# Substitutions in a minibinder against ApaG

The target is Protein ApaG from Alphaproteobacteria.

Target sequence: MSDAPEPIHVHVTTRYLAERSDPDHGRYAFSYTVEIRNDGKRPFQLLRRHWLVESDNGHKQEVSGEGVIGQQPRLEPGHSFRYSSWTLLQTPTGHMRGRYYWVDDQGNGFWAPVPPFFFEVPGTRVLN

Starting binder sequence: NAFLEALKPLAKEAAKAGDEEAKRAIKRILKYLLKENPGDKEIWWQIMEIFMALGATYTDEDEQ

Structure prediction before any mutation:
Amino acid sequence: MSDAPEPIHVHVTTRYLAERSDPDHGRYAFSYTVEIRNDGKRPFQLLRRHWLVESDNGHKQEVSGEGVIGQQPRLEPGHSFRYSSWTLLQTPTGHMRGRYYWVDDQGNGFWAPVPPFFFEVPGTRVLN
Amino acid sequence: NAFLEALKPLAKEAAKAGDEEAKRAIKRILKYLLKENPGDKEIWWQIMEIFMALGATYTDEDEQ
Repeated sequence: MSDAPEPIHVHVTTRYLAERSDPDHGRYAFSYTVEIRNDGKRPFQLLRRHWLVESDNGHKQEVSGEGVIGQQPRLEPGHSFRYSSWTLLQTPTGHMRGRYYWVDDQGNGFWAPVPPFFFEVPGTRVLN
Repeated sequence: NAFLEALKPLAKEAAKAGDEEAKRAIKRILKYLLKENPGDKEIWWQIMEIFMALGATYTDEDEQ
């Protein structure tokens, strides 16, 4: 029978970078901080990422490559890896979604989805 | 910045070709320019667009 479900948990927070942005020209910069926790019993190594960044006007940008922040972290059981990066939107709101490619200690590779996470300039959704 | 405008299509070509040596060289140049131009919003924006074209992102940890 298959092993227990893969217990890699991903949590993302976001922050608007007002000092880097230029709303008059549709330039909205955000940072995001990813915390990845391995609650399982086996090590996993993050090898690749694939992101789709979408502004609320429908503009999309695809980002893919090896690792994250120039690293391919190996997460031992019970350990976490935290990193920050940023993205650019054309609108004051938008979202990002994607997947990480992992390999386990037996050489088996798999893509794991990252749930969509959202960006917003503070105060944009006052009426909701 | 005319240099960054010329660099952007080279970054797109390197990413399309999977030319990892070219991508690393471009990333090194971008990090240098960020350090040499603190607080310049236009240069920062242009550099980040090139990072995104490479399929890479710049963070403080990229210097490790």

All structures and outcomes here are computed predictions, and none has been checked by experiment.

## Step 1: W44F, T57S, T59S

What happens when binder Trp44 in helix 3 shrinks to phenylalanine and two loop threonines become serines?

Result: The variant scores below the starting design, which remains the reference, meaning the best design so far. Trp44 lies against target Arg20, Ala29, Trp86 and Leu88, and both threonines touch target Ser85. Smaller side chains may cover too little surface, but the variant cannot be placed reliably.

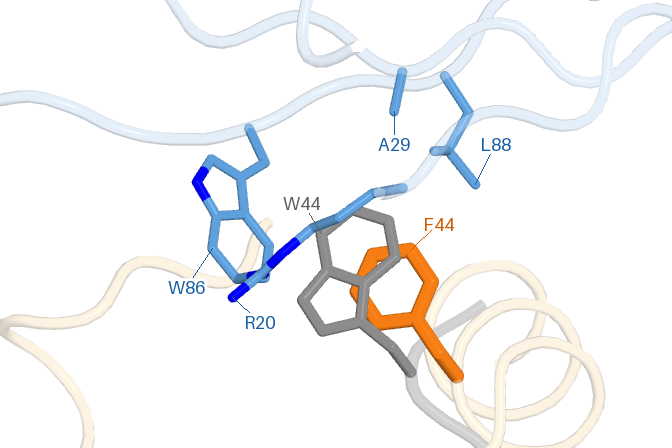
W44F beside target Arg20, Ala29, Trp86 and Leu88, with the old side chain gray, the new one orange and target residues blue. Dashes in these pictures mark polar contacts in a single prediction; the text goes by what most predictions agree on, which may be fewer bonds.

## Step 2: M52H

Can histidine stand in for Met52 in binder helix 3?

Result: The predicted effect is negative. Methionine rests against target Gln61 and Leu88. Histidine's contacts are uncertain, but a rigid, polar ring probably fits here less well than a flexible, nonpolar chain.

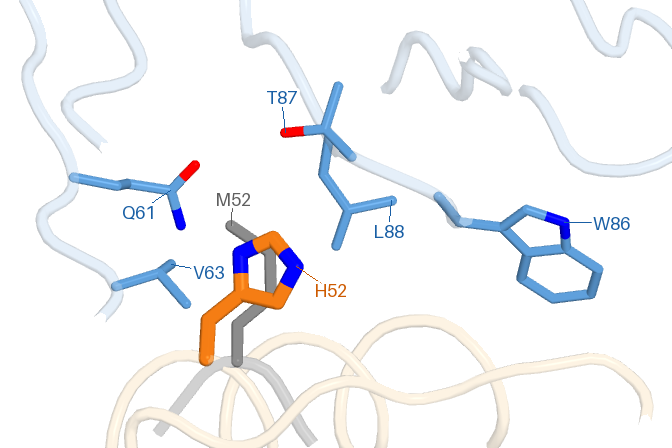
M52H near target Gln61, Thr87 and Leu88.

## Step 3: W44F, D60P, E63V

How does binder Phe44 fare when two acidic loop residues are also replaced?

Result: This is a predicted loss. Binder Asp60 and Glu63 have no consistent target partners, so suspicion falls on removing Trp44 from beside target Arg20 and Trp86. No dependable complex emerges to confirm that.

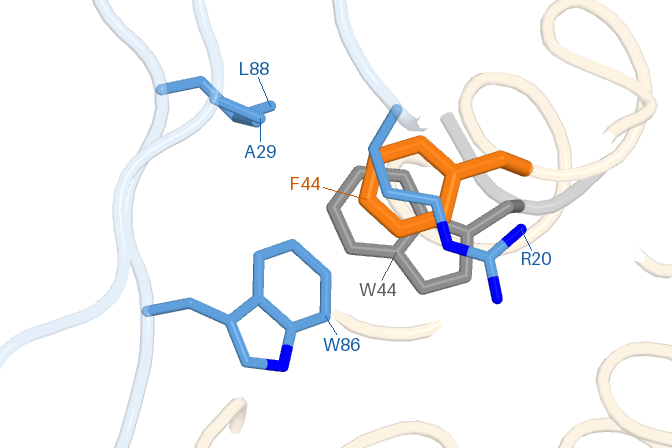
W44F with target Arg20, Ala29, Trp86 and Leu88.

## Step 4: E42R

What does reversing a charge in binder helix 3 do?

Result: By the model, the variant is less likely to bind. Glu42 forms a salt bridge with target Arg27. An arginine would presumably turn that attraction into repulsion, although its position is unresolved.

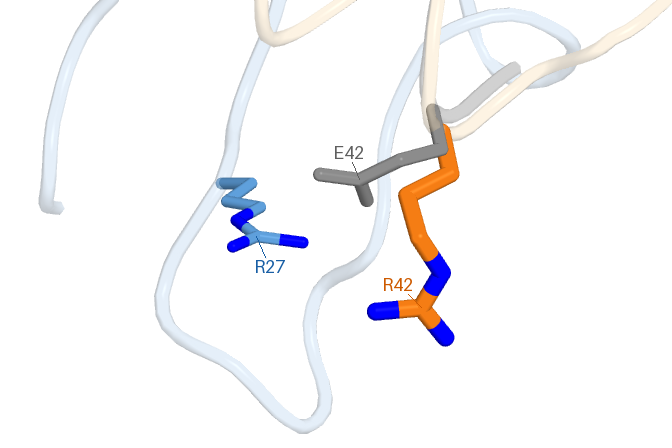
E42R beside target Arg27.

## Step 5: W44L

Can leucine do the work of binder Trp44?

Result: The substitution is predicted to be damaging. Tryptophan spans target Arg20, Ala29, Trp86 and Leu88, while the leucine variant has no clear placement. This single change suggests that size or aromatic character matters here.

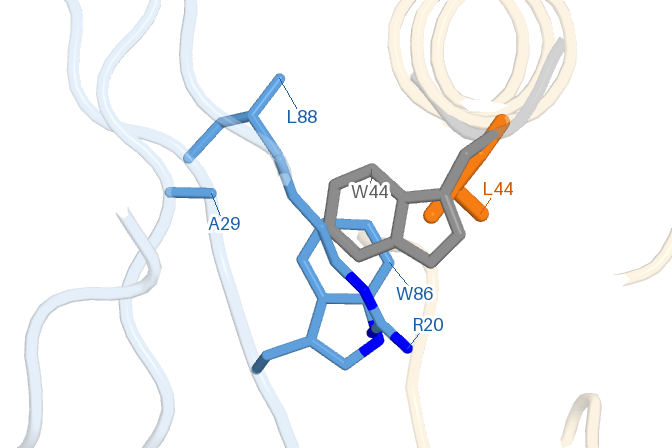
W44L among target Arg20, Ala29, Trp86 and Leu88.

## Step 6: P9A, W45Y, E49F

What if binder helix 1 loses a proline while helix 3 takes tyrosine and phenylalanine?

Result: The combination scores below the reference. Trp45 covers target Arg27, Tyr28, Ala29 and Leu88, Glu49 only grazes target Leu88, and Pro9 has no regular partner. With the new arrangement uncertain, the contacts do not identify a cause.

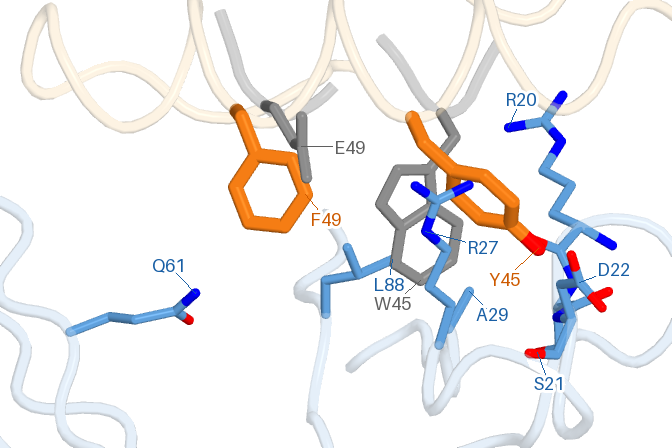
W45Y and E49F near target Arg27, Ala29 and Leu88.

## Step 7: M48K, Y58V, T59S

How does a lysine in binder helix 3 combine with two smaller loop residues?

Result: Together they bring a predicted loss. Met48 sits against target Trp86 and Leu88, Tyr58 against target Trp86, and Thr59 against target Ile69 and Ser85. A charge on Met48's nonpolar patch could be costly, but there is no trustworthy complex to show it.

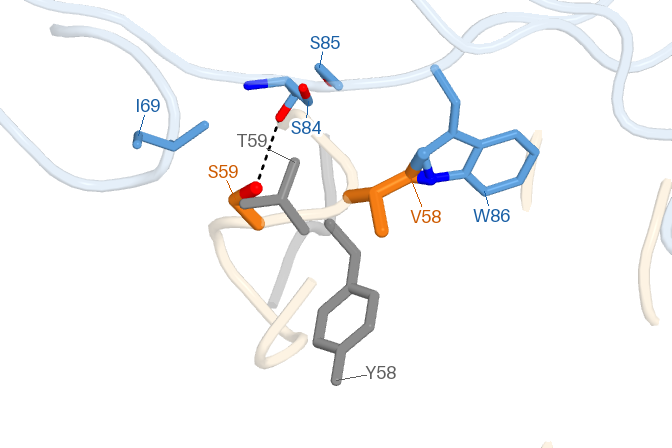
T59S and Y58V with target Ile69, Ser85 and Trp86.

## Step 8: W45I, Y58L, D60P

What follows when two binder aromatics become aliphatic and the loop gains a proline?

Result: The predicted gain is large, and this variant becomes the reference. Ile45 keeps only target Arg27 from tryptophan's partners. Leu58 still touches target Trp86 and adds hydrogen bonds from its backbone to target Ser85 and the backbone of Trp86. Pro60 also meets that tryptophan, where aspartate had no stable contact.

Elsewhere, binder Met48 reaches target Thr87 and binder Glu49 forms a salt bridge with target Arg27, although binder Trp44 leaves target Leu88 and binder Glu42 approaches the like-charged target Asp22. Better pairing of the loop with the target strand plausibly outweighs these costs, but the three substitutions share the credit.

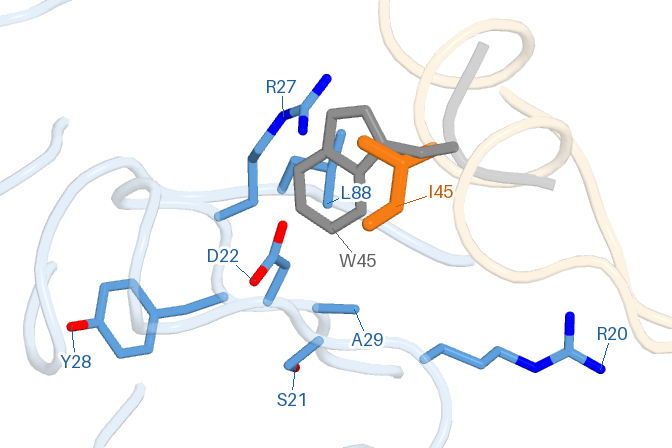
W45I near target Arg27, Tyr28, Ala29 and Leu88.

## Step 9: T59S

Does removing one methyl group from the binder loop matter?

Result: The variant scores above the reference and replaces it. Thr59 touches target Ile69, whereas Ser59 lies against target Ser85, perhaps letting the loop settle along the strand. The losses in steps 1 and 7 may therefore reflect the accompanying substitutions or the earlier loop.

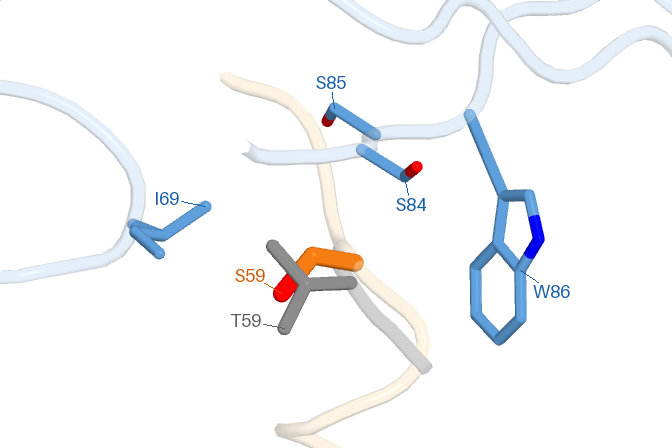
T59S beside target Ile69, Ser84, Ser85 and Trp86.

## Step 10: I45L, A56P, E63L

What about leucines at binder positions 45 and 63, with another loop proline?

Result: The predicted effect is strongly negative. In the reference, Ile45 touches target Arg27, Ala56 brushes target Val63, and Glu63 now forms a salt bridge with target Arg20 while touching target Trp86. Leu63 cannot keep that charge pair and proline may distort the loop, but the variant's geometry is unresolved.

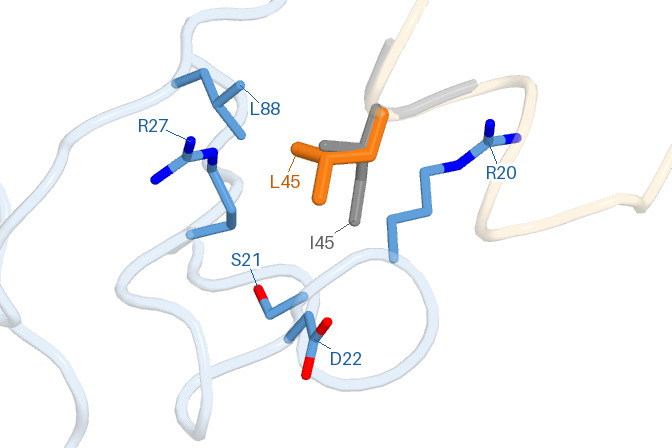
I45L overlaid on the reference pose, near target Arg20, Ser21, Asp22 and Arg27.

## Step 11: M52H

How does histidine at binder position 52 fare in the current reference?

Result: It scores far below the reference. Met52 now nestles among target Val53, Gln61, Thr87 and Leu88, and the variant finds no convincing placement. As in step 2, histidine seems a poor match for this partly nonpolar site.

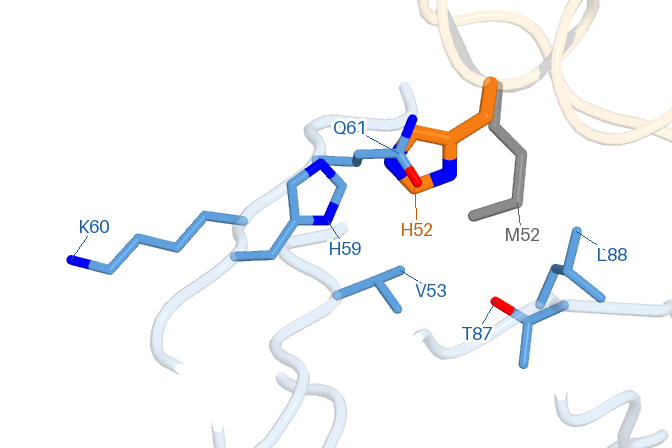
M52H overlaid on the reference pose, with target Val53, Gln61, Thr87 and Leu88.

## Step 12: E49N, G55R, A56M

What if binder Glu49 turns neutral and two small loop residues grow?

Result: By the model, binding becomes much less likely. Asparagine cannot keep Glu49's salt bridge with target Arg27. Gly55 shares a backbone hydrogen bond with target Ser64, and Ala56 skims target Val63. Bulkier residues might disturb this stretch, though their contacts are unknown.

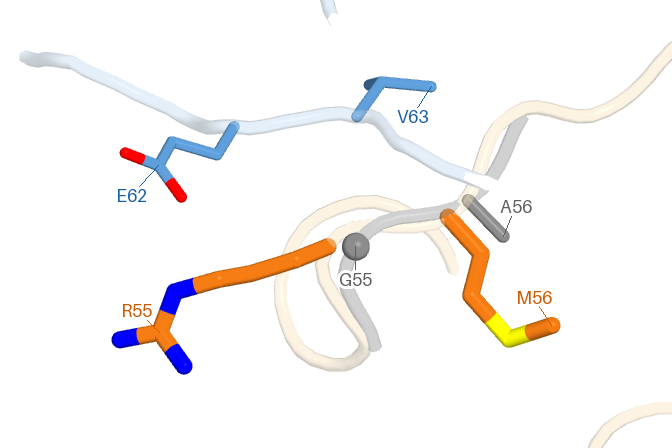
G55R and A56M overlaid on the reference pose, beside target Glu62 and Val63.

## Step 13: M52V, L58A, E63D

What comes of shortening three side chains across binder helix 3 and the loop?

Result: A large predicted loss follows, with no reliable complex. Valine may underfill Met52's site by target Val53 and Leu88, alanine offers target Trp86 less surface than leucine, and aspartate may fall short of target Arg20. Any of these could contribute.

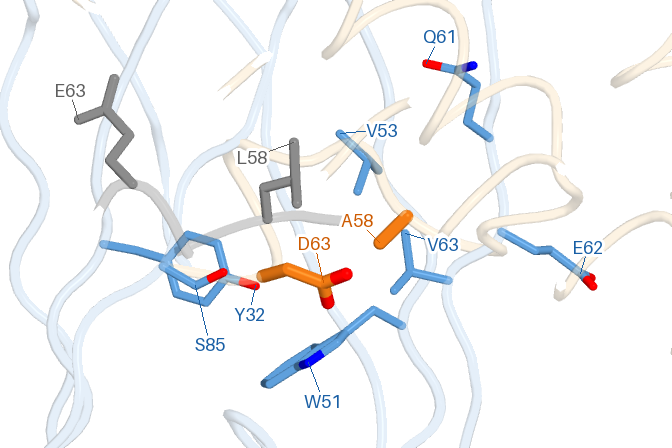
E63D and L58A overlaid on the reference pose, with target residues including Trp51, Val63 and Ser85.

## Step 14: M48L, L58V, S59D

How do two hydrophobic swaps and an acidic loop residue affect the binder?

Result: They are predicted to be very damaging. Met48 lies across target Trp86, Thr87 and Leu88, while Leu58 and Ser59 follow target Ser85 and Trp86. Altered branching or added charge may spoil this fit, but the new contacts cannot be read with confidence.

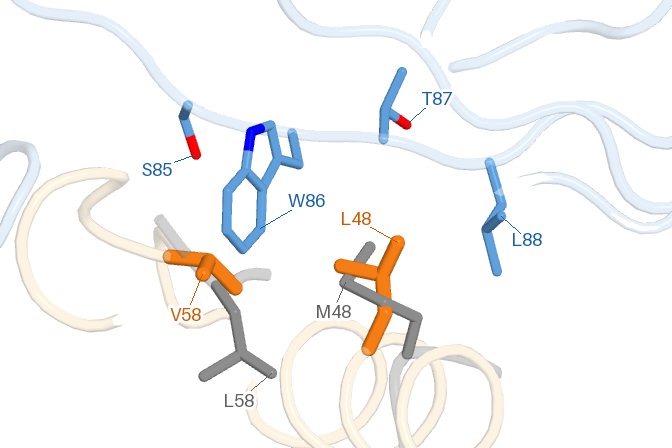
M48L and L58V along target Ser85, Trp86, Thr87 and Leu88.

## Step 15: W44F, F51V, T57S

What happens when binder Phe44 and Ser57 return, this time with valine at position 51 in helix 3?

Result: The set is predicted to be advantageous and is carried into the new reference. Phe44 keeps target Arg20 and Trp86 but gives up Ala29. Ser57 hydrogen-bonds to target Arg49, replacing threonine's contact with target Val63 and its bond to the backbone of target Trp86. Position 51 has no lasting target contact before or after.

Binder Leu34 also gains target Trp86, and binder Ile45 gains target Ser21 and Asp22. Given steps 1 and 3, phenylalanine's suitability appears to depend on its surroundings.

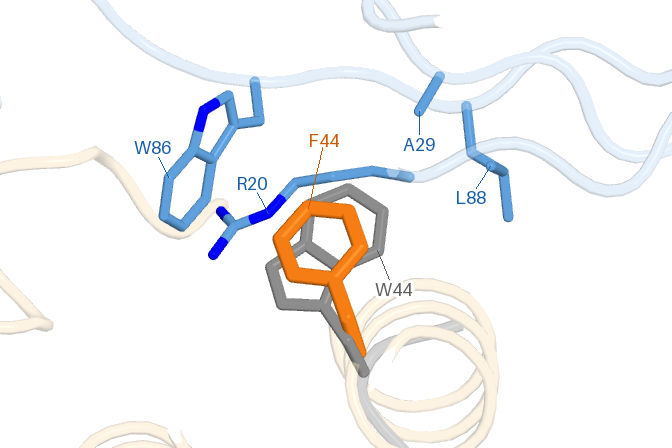
W44F near target Arg20, Ala29, Trp86 and Leu88.

## Step 16: L58M

Can methionine replace Leu58 in the binder loop?

Result: It is predicted to be tolerated, scoring about level with the reference, which keeps leucine. Both residues touch target Trp86 and make the same backbone hydrogen bonds to target Ser85 and Trp86, which probably explains the tie.

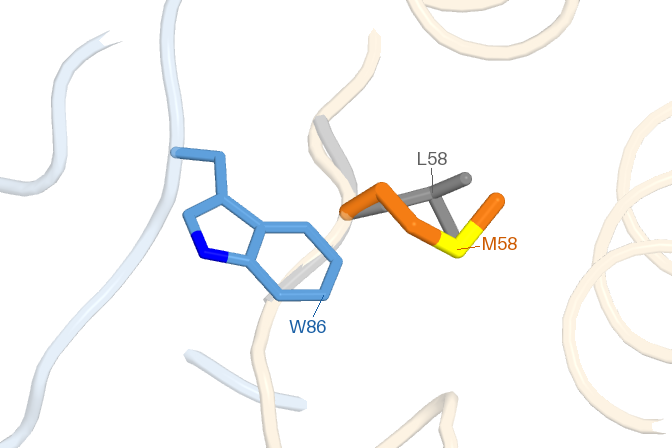
L58M beside target Trp86.

## Step 17: A17R, M52H, L54I

What does binder His52 do alongside substitutions in helices 1 and 3?

Result: The variant scores below the reference. His52 retains target Gln61 and Thr87, but loses target Val53 and Leu88 and the backbone hydrogen bond to Gln61. Binder positions 17 and 54 make no persistent target contact in either design, so lost nonpolar packing is the likely cause, consistent with steps 2 and 11.

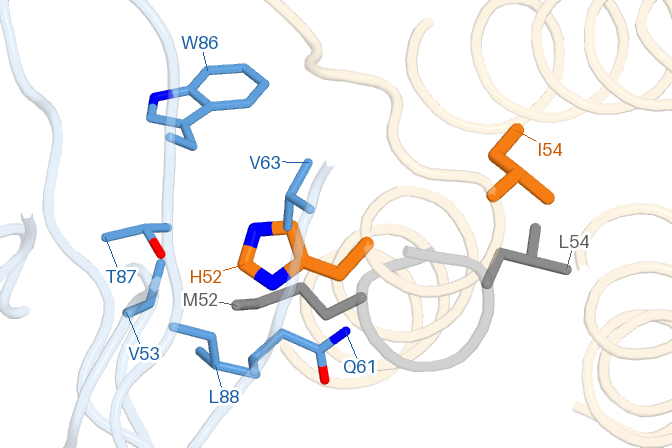
M52H and L54I with target Val53, Gln61, Thr87 and Leu88.

## Step 18: F44I, A56M, E63W

What if binder position 44 becomes isoleucine and two loop residues get larger?

Result: The predicted loss is large. Isoleucine removes the ring lying against target Arg20 and Trp86, tryptophan removes the charge paired with that arginine, and methionine adds bulk near target Val63. The variant has no dependable placement, and these effects cannot be separated.

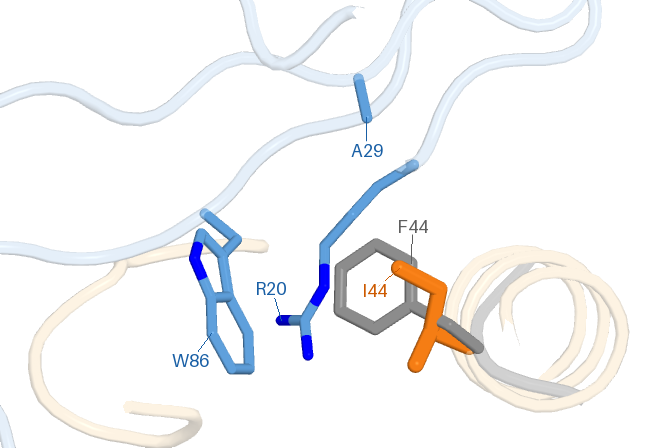
F44I overlaid on the reference pose, beside target Arg20, Ala29 and Trp86.

## Step 19: K41Y, F44W, S59P

How does restoring binder Trp44 work with a nearby tyrosine and a loop proline?

Result: This design scores far below the reference. Lys41 touches target Arg20 and Ser21 and hydrogen-bonds to the latter's backbone, Phe44 meets target Arg20 and Trp86, and Ser59 meets target Ser85. Since earlier references carry Trp44, tyrosine or proline seems the likelier cause, though the new contacts are uncertain.

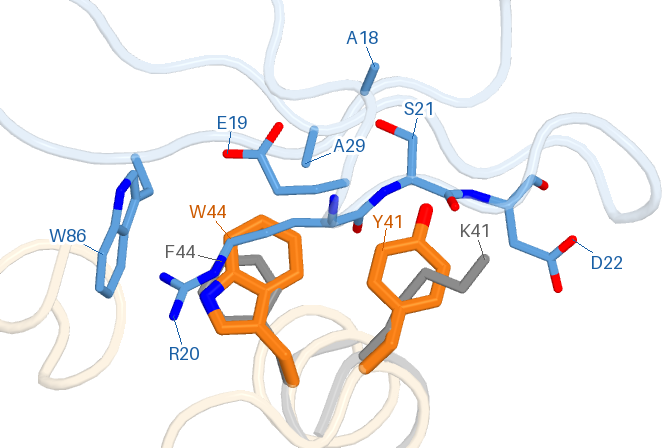
K41Y and F44W overlaid on the reference pose, near target Arg20, Ser21 and Trp86.

## The final design and what ApaG wants

The best design comes from step 15. It carries W44F, W45I, F51V, T57S, Y58L, T59S and D60P, scores far above the start, and has a confidently predicted interface.

Final binder sequence: NAFLEALKPLAKEAAKAGDEEAKRAIKRILKYLLKENPGDKEIFIQIMEIVMALGASLSPEDEQ

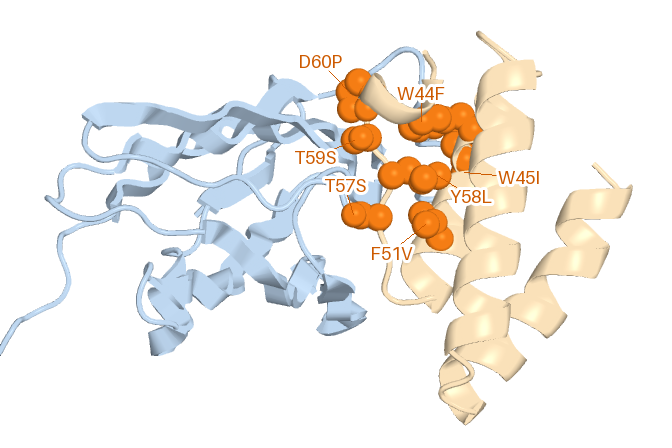
The whole final complex, with the target pale blue, the binder pale orange and side chains that differ from the start as orange spheres.

The predictions favor a binder that surrounds target Trp86, here using Leu34, Phe44, Met48, Leu58, Pro60 and Glu63. In binder helix 3 they favor an aromatic ring at 44, isoleucine at 45, and flexible, nonpolar methionines at 48 and 52, with the clearest evidence for Met52.

In the binder loop, they favor backbone pairing from Gly55 to target Ser64 and from position 58 to target Trp86. Leucine or methionine suits 58, and serine suits 59. Ser57 and Pro60 belong to favorable combinations, though neither is tested alone. Around this core, binder Glu49 and Glu63 complement target Arg27 and Arg20, and binder Lys41 bonds to the backbone of target Ser21.

The predictions argue against histidine at binder position 52 and, in the starting design, leucine at 44 or arginine at 42. Less certainly, because the substitutions come in groups, they also disfavor putting a charge at 48, removing the acids at 49 and 63, or crowding the small loop residues at 55 and 56.